The target is a phage tail assembly protein from Megamonas, or possibly one domain of it.

Target sequence: MKVILNKGINVNDNIVTEIDLDFDKLTGKDLIAAEKETRHLGDQTPSVLLSMTYQASIVAKIVGVPVDDILALSATDFKKLIAPTASFLLG

Starting nanobody, numbered sequentially along the chain: QVQLVESGGGLVQAGGTLKLSCAASGSDFPIYEMAWYRQAPGKQRELVASITDDDDIDYADSVKGRFTISKDNAENTLYLRMNSLKPEDTAVYYCKAIYNRGLARLAYWGQGTQVTVSS

The predicted pose of the binder on its target:
């Protein structure tokens, strides 16, 4: 899933605006790890699939950055990453 | 920090040849794909040629048979040999590299090098 960000995200001191998210390489271990991180951040949503914190944790794992870097994005860029991730998780 | 540095552009007469180079540095992550794009004044940036890590090559129809893309994996350097140049090939040529970083592919761009083909 190709995503074009407006402001972009800092990855190793480069601002990256063009990202291809490969959801097909995610494993069940990745999803469970994202749930654990979500609970450590204090999100108690009964179904984590509906949690934007969980979705952000998944994006962070895919891109290889801390989840706080995803949470700090502009709202527009955040939504551009979260929308396809939510679609993958719920579809 | 990833850096892509293009070189080899310049002014050349129609029918001439140029060789562009793009040196990639600043990352230990593997490169999935490198490509040349170009942008002529008033036009959108367009793909010219691409090459993947497993040597899958693609060319724009307008350059097939005239341009050759190649790479040196040891030097992380991309090349474009441009033969039979036409005034229509006048553009800024950009290097693009796509890196595999975990479960994502991240694209990086060079600064561009000007190619001008005179009649």
């Amino acid at each position: 899933m190709k995503v074009i960000l407006n402001k972009g995200i800092n990855v190793n001191d480069n601002i990256v605006t063009e990202i291809d998210l490969d959801f097909d390489k995610l494993t069940g271990k990745d999803l469970i790890a994202a749930e654990k991180e979500t609970r450590h951040l204090g999100d108690q949503t009964p179904s984590v699939l509906l949690s934007m914190t969980y979705q952000a944790s998944i994006v962070a794992k895919i891109v290889g950055v801390p989840v706080d870097d995803i949470l700090a994005l502009s709202a527009t860029d955040f939504k551009k990453l979260i929308a396809p991730t939510a679609s993958f998780l719920l579809g | 920090q990833v850096q892509l540095v293009e070189s080899g552009g310049g002014l050349v007469q129609a029918g001439g040849t140029l060789k562009l180079s793009c040196a990639a540095s600043g990352s230990d992550f593997p490169i999935y794909e490198m490509a040349w794009y170009r942008q002529a004044p008033g036009k959108q940036r367009e793909l010219v040629a691409s090459i993947t890590d497993d040597d899958d090559i693609d060319y724009a129809d307008s350059v097939k048979g005239r341009f050759t893309i190649s790479k040196d994996n040891a030097e992380n350097t991309l090349y474009l040999r441009m033969n039979s140049l036409k005034p229509e090939d006048t553009a800024v040529y950009y290097c693009k590299a796509i890196y595999n970083r975990g479960l994502a592919r991240l694209a990086y761009w060079g600064q561009g090098t000007q190619v001008t083909v005179s009649s």

All structures and outcomes here are computed rather than measured, and every statement about binding rests on a prediction of the interface.

## Trial 1: position 29

Swapping F to D at position 29, in the binder's CDR1, comes out far ahead in the prediction. The starting design has no reliable placement on the target, whereas the variant settles into one. D29 itself keeps no consistent contact with the target, so the contacts do not explain the gain, and the effect of replacing an aromatic ring with a small acidic group may be indirect. The variant becomes the current lead, and D29 is carried forward.

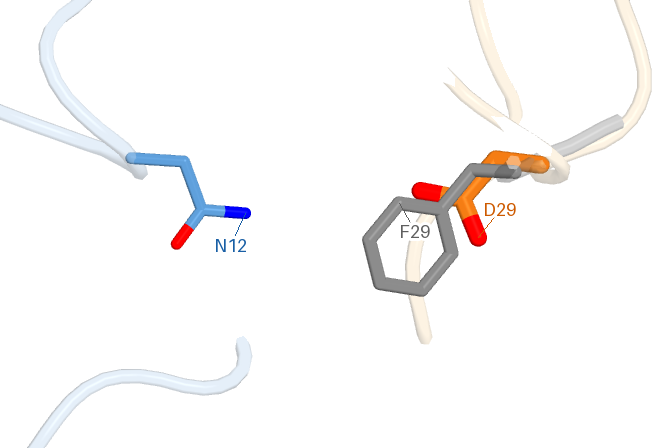
F to D at binder position 29 near target N12, with the old side chain in gray, the new one in orange and the target in blue. In every panel, a dashed line is a polar contact in that particular model; the text counts only contacts that most of the models share.

## Trial 2: position 101

The swap of R to P at position 101, in CDR3, is computed to be strongly unfavorable. R101 rests against target V11 and hydrogen-bonds to the backbone of target V63 and G64, while proline holds no lasting contact. Its neighbors shift too: binder L103 picks up target K61 but loses L26 and its backbone bond to I62, and binder A104 leaves target V63. Arginine's long, hydrogen-donating side chain probably anchors this part of the loop.

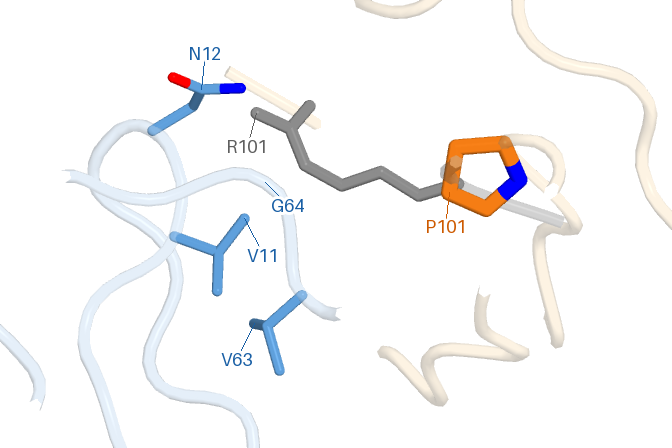
R to P at binder position 101, with target V11, N12, V63 and G64.

## Trial 3: position 108

With Y to T at position 108, toward the end of CDR3, the design falls far behind in the prediction. In the current lead, Y108 lies against N14 and V16 on a target strand. With threonine, the binder can no longer be placed with confidence. A short, partly polar side chain may cover too little of this patch.

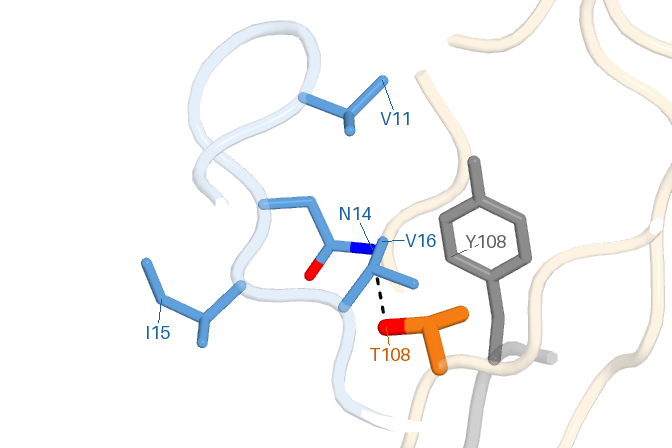
Y to T at binder position 108, with target V11, N14, I15 and V16.

## Trial 4: position 106

Changing L to F at position 106 of CDR3 is computed to be unfavorable. L106 sits against a hydrophobic cluster of target V11, V16 and I19, and phenylalanine retains these and also reaches V63. However, binder R101 loses its hydrogen bond to the backbone of target V63, and binder L103 and A104 lose their backbone bonds to target I62. The larger ring appears to gain its extra contact by displacing the rest of the loop.

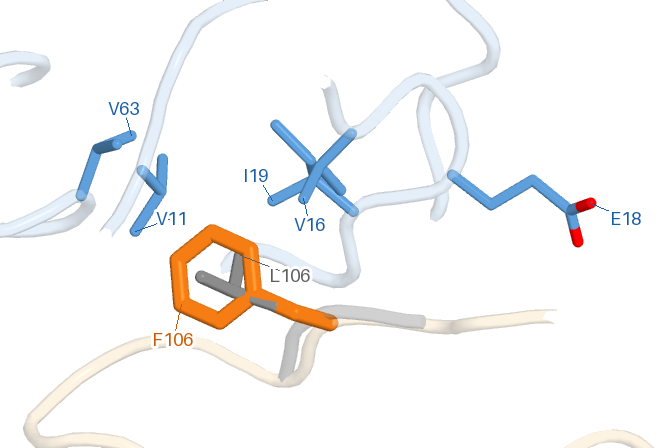
L to F at binder position 106, with target V11, V16, E18, I19 and V63.

## Trial 5: position 103

The prediction puts L to V at position 103, in CDR3, far behind the current lead. L103 forms backbone hydrogen bonds with target D22 and I62, and its side chain nestles against target K25, L26 and I62. The valine variant has no dependable binding position. Valine is also hydrophobic, so shape is the likelier cause: it is shorter and branches right beside a backbone that must approach the target closely.

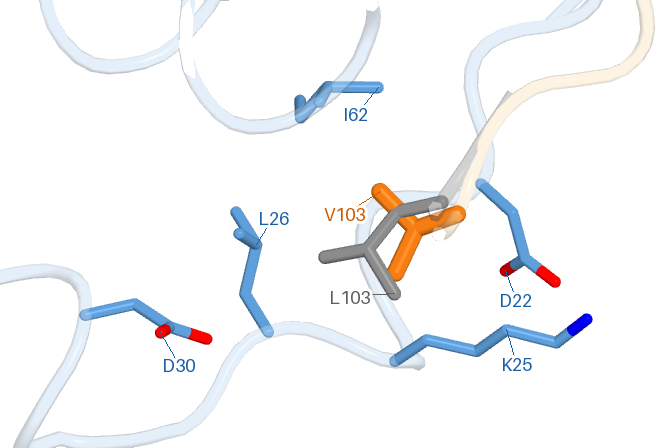
L to V at binder position 103, with target D22, K25, L26, D30 and I62.

## Trial 6: position 105

A swap of R to N at position 105, in CDR3, comes out behind in the prediction. Both residues make the same backbone hydrogen bond with target D20, so the contacts leave the difference unexplained. Arginine's positive charge may be useful near this acidic residue, although no salt bridge is seen.

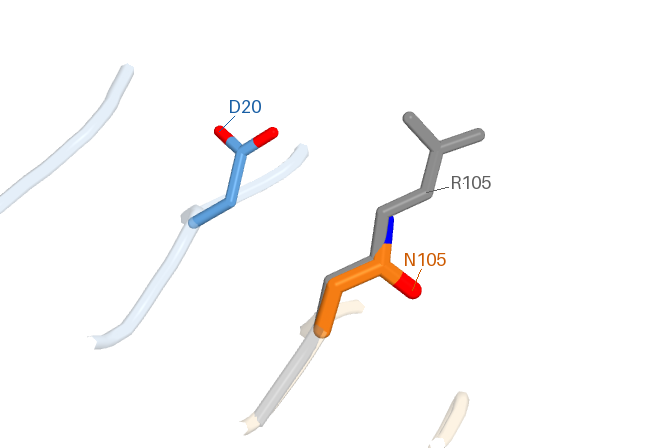
R to N at binder position 105, with target D20.

## Trial 7: position 104

For A to I at position 104, in CDR3, the computed effect is highly unfavorable. A104 bonds to the backbone of target I62 and tucks its methyl group against target I62 and V63. With isoleucine, the model finds no convincing arrangement of the complex. The surroundings are hydrophobic, but they seem to leave little room for a bigger side chain.

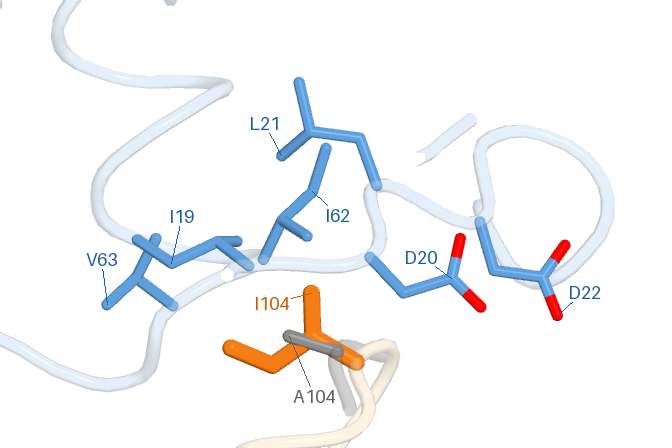
A to I at binder position 104, with target I19, D20, L21, D22, I62 and V63.

## Trial 8: position 105

R to I at position 105 leaves the design far behind in the prediction. R105 holds target D20 through its backbone, which isoleucine could in principle do as well, yet the variant's placement becomes uncertain. The contacts do not say why. Both replacements tried here remove the charge, and the nonpolar one fares worse, which suggests that the site prefers a polar, ideally basic, residue.

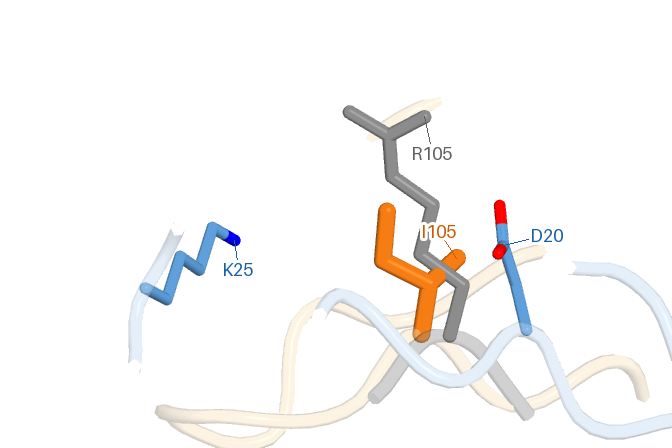
R to I at binder position 105, with target D20 and K25.

## Trial 9: position 102

Swapping G to Y at position 102, in CDR3, is computed to be favorable. G102 only grazes target I62, whereas tyrosine lies against target V63 and G64, and binder R101 now also leans on V63. The ring plausibly covers surface at the end of a target helix that glycine, having no side chain, leaves open. This design becomes the current lead, carrying both D29 and Y102.

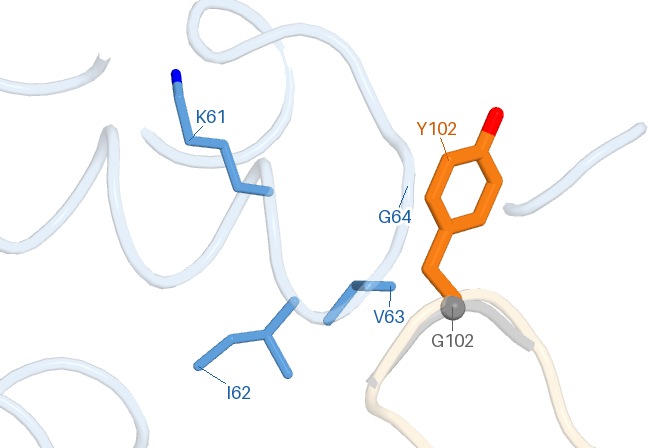
G to Y at binder position 102, with target K61, I62, V63 and G64.

## Trial 10: position 108

The variant with Y to N at position 108 comes out behind in the prediction. Asparagine hydrogen-bonds to target N14 but gives up tyrosine's close fit against N14 and V16. Elsewhere, binder V2 comes to rest on target N14, and binder D29 gains a hydrogen bond to target N12. These additions evidently do not compensate, and, as with threonine, a small polar residue seems to offer too little nonpolar surface.

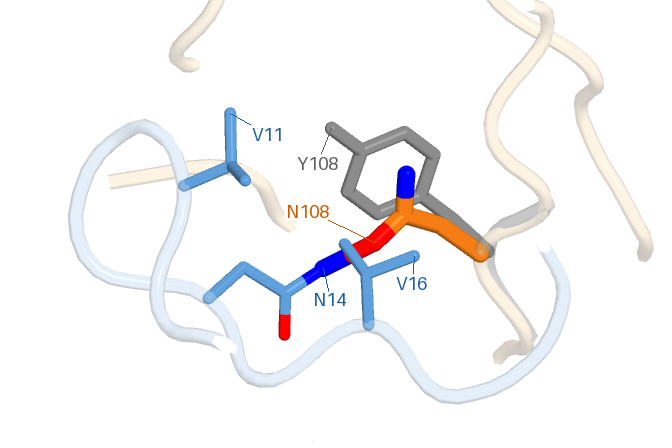
Y to N at binder position 108, with target V11, N14 and V16.

## Trial 11: position 106

An unfavorable change is computed for L to V at position 106. Leucine spans target V11, V16 and I19, while the shorter valine reaches only V16. Taken with the phenylalanine result, this points to a hydrophobic site of fairly definite size, which valine underfills and an aromatic ring crowds.

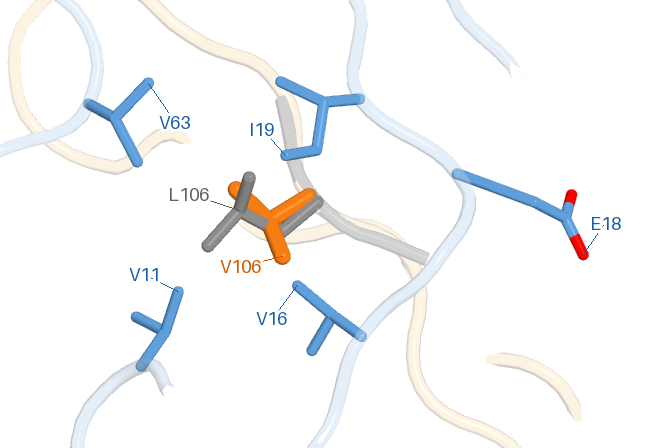
L to V at binder position 106, with target V11, V16, E18, I19 and V63.

## Trial 12: position 104

The swap of A to L at position 104 comes out far behind in the prediction. Alanine fits closely against target I62 and V63, with a backbone bond to I62, but the leucine variant cannot be reliably positioned. Leucine branches farther from the backbone than isoleucine and has the same effect, so bulk is a likelier problem than the branch point.

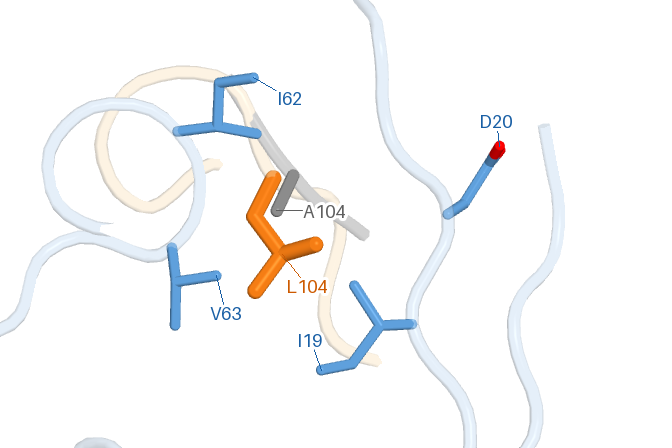
A to L at binder position 104, with target I19, D20, I62 and V63.

## Trial 13: position 101

Changing R to K at position 101 is computed to be very unfavorable. Lysine keeps the contact with target V11 but loses arginine's contact with V63 and its hydrogen bonds to the backbone of V63 and G64. Binder Y102 and A104 also come away from target V63. Since the positive charge is preserved, what matters is probably arginine's reach and its flat guanidinium group, which can donate hydrogen bonds to neighboring backbone carbonyls at once.

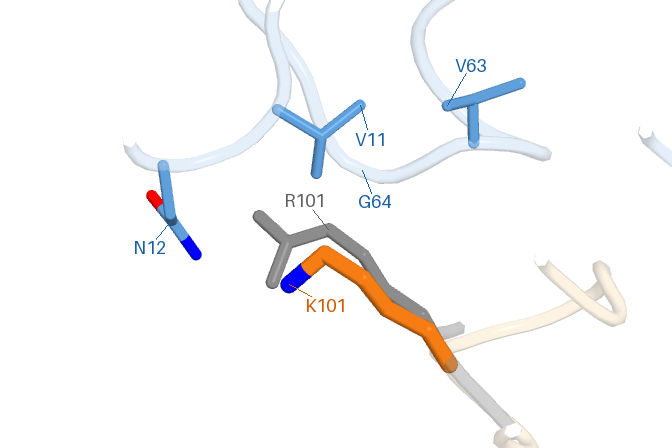
R to K at binder position 101, with target V11, N12, V63 and G64.

## Trial 14: position 108

With Y to I at position 108, the design comes out about level in the prediction. Isoleucine stays against target N14, though it lacks tyrosine's contact with V16. Neither an aromatic ring nor the V16 contact therefore seems essential, and a sizable nonpolar surface may be what separates these residues from threonine and asparagine. The current lead keeps Y108.

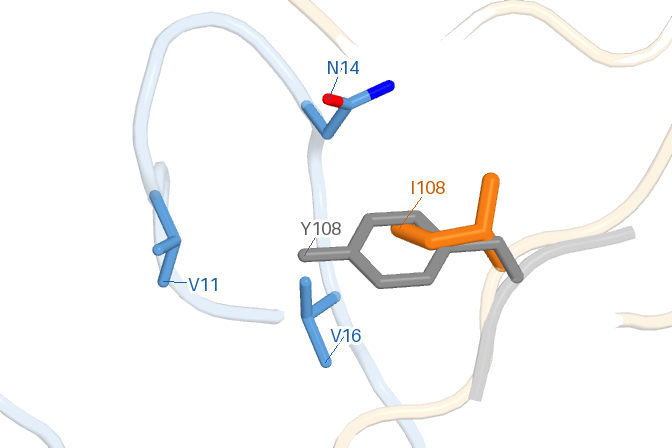
Y to I at binder position 108, with target V11, N14 and V16.

## Trial 15: position 103

The prediction places L to N at position 103 behind the current lead. Asparagine preserves the backbone bonds with target D22 and I62 and still touches I62, but it loses leucine's contacts with target K25 and L26. It branches at the same point as leucine, which may be why the binder stays in place here and not with valine. Its polar amide, however, is probably a poor partner for target L26 and the aliphatic stem of K25.

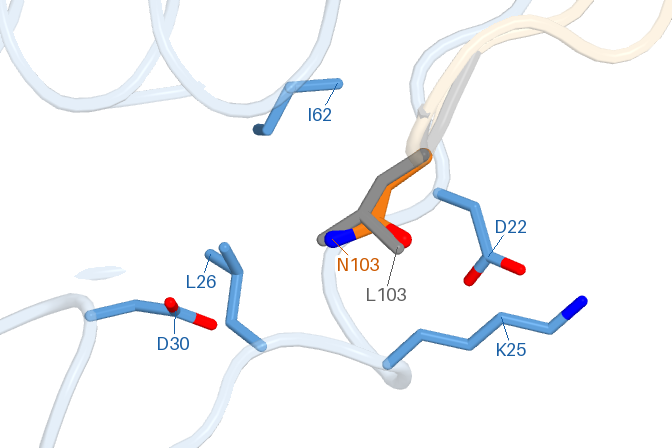
L to N at binder position 103, with target D22, K25, L26, D30 and I62.

## Trial 16: position 102

Y to W at position 102 is computed to be unfavorable. Tryptophan lies against target V63 and G64 just as tyrosine does, so the contacts offer no explanation. The larger ring system reaches no additional target residue and may simply sit less comfortably on this surface.

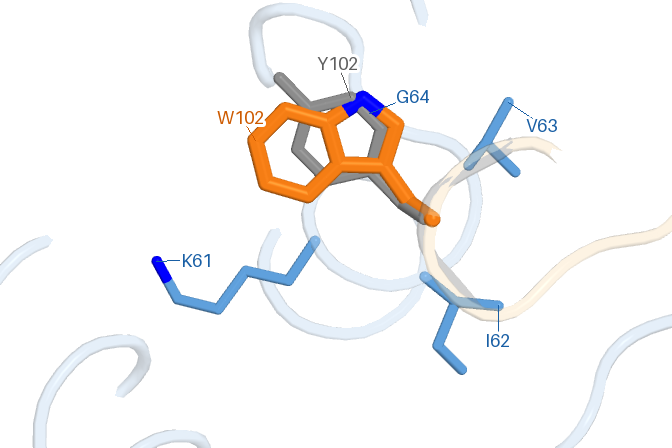
Y to W at binder position 102, with target K61, I62, V63 and G64.

## Trial 17: position 104

Swapping A to W at position 104 puts the design far behind in the prediction. In place of alanine's snug seat against target I62 and V63, the model offers no trustworthy placement of the binder. Every larger residue tried here has this effect, which suggests that extra bulk keeps the binder's backbone from closing on target I62.

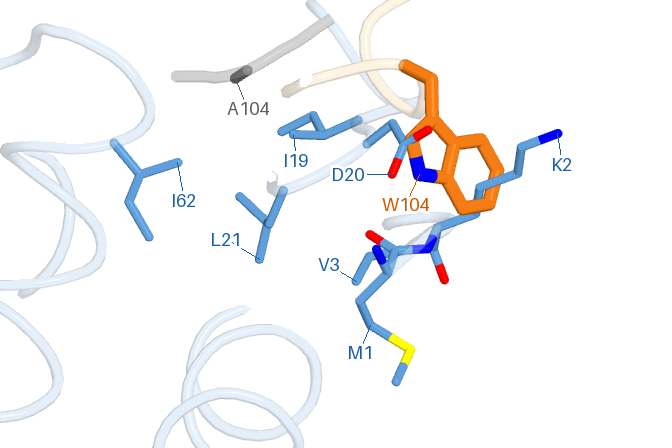
A to W at binder position 104, with the variant laid onto the earlier design's pose and target M1, K2, V3, I19, D20, L21 and I62 drawn.

## The final design and its interface

The best design overall is that of trial 9, which combines F to D at position 29 with G to Y at position 102. It comes out far ahead of the starting nanobody in the prediction, and its interface is modelled with confidence.

Final sequence: QVQLVESGGGLVQAGGTLKLSCAASGSDDPIYEMAWYRQAPGKQRELVASITDDDDIDYADSVKGRFTISKDNAENTLYLRMNSLKPEDTAVYYCKAIYNRYLARLAYWGQGTQVTVSS

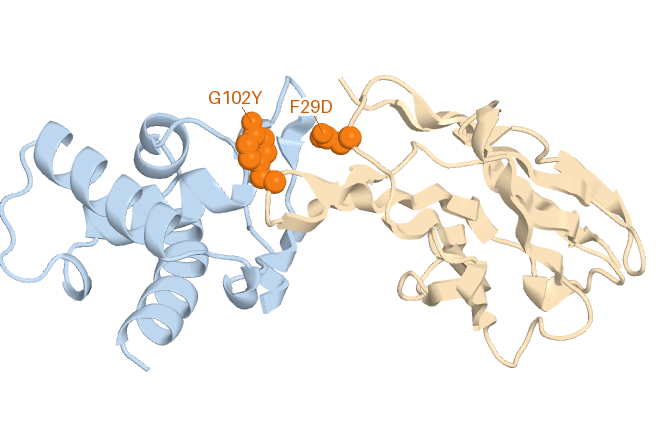
The final complex, with the target in pale blue, the binder in pale orange and the side chains that differ from the start as orange spheres.

The predictions favor a binder whose CDR3 runs alongside a target strand while gripping the end of a nearby helix. Binder A107, R105 and L103 make backbone hydrogen bonds to target E18, D20 and D22, respectively, and binder L103 and A104 bond to the backbone of target I62. At the margin, binder K96 forms a salt bridge with target E18, binder W109 hydrogen-bonds to the same residue, and binder Q1 and V2 meet target D13 and N14, although none of these four positions is varied here.

Among the binder side chains tried, the predictions favor arginine at 101 for the target backbone at V63 and G64, tyrosine at 102 to cover those residues, and an alanine at 104 small enough to fit against target I62 and V63. Leucine is preferred both at 103, against target K25, L26 and I62, and at 106, against target V11, V16 and I19. Position 108 takes tyrosine or isoleucine beside target N14. Arginine at 105 and aspartate at 29 are also favored, for reasons the contacts do not reveal.

The predictions weigh against added bulk at 104, shorter side chains at 103, a larger or smaller residue at 106, tryptophan in place of tyrosine at 102, and small polar residues at 108. They also discourage replacing either of these arginines, even with lysine in the case of 101. Overall, they favor side chains that fit their sites closely while leaving the CDR3 backbone free to pair with the target.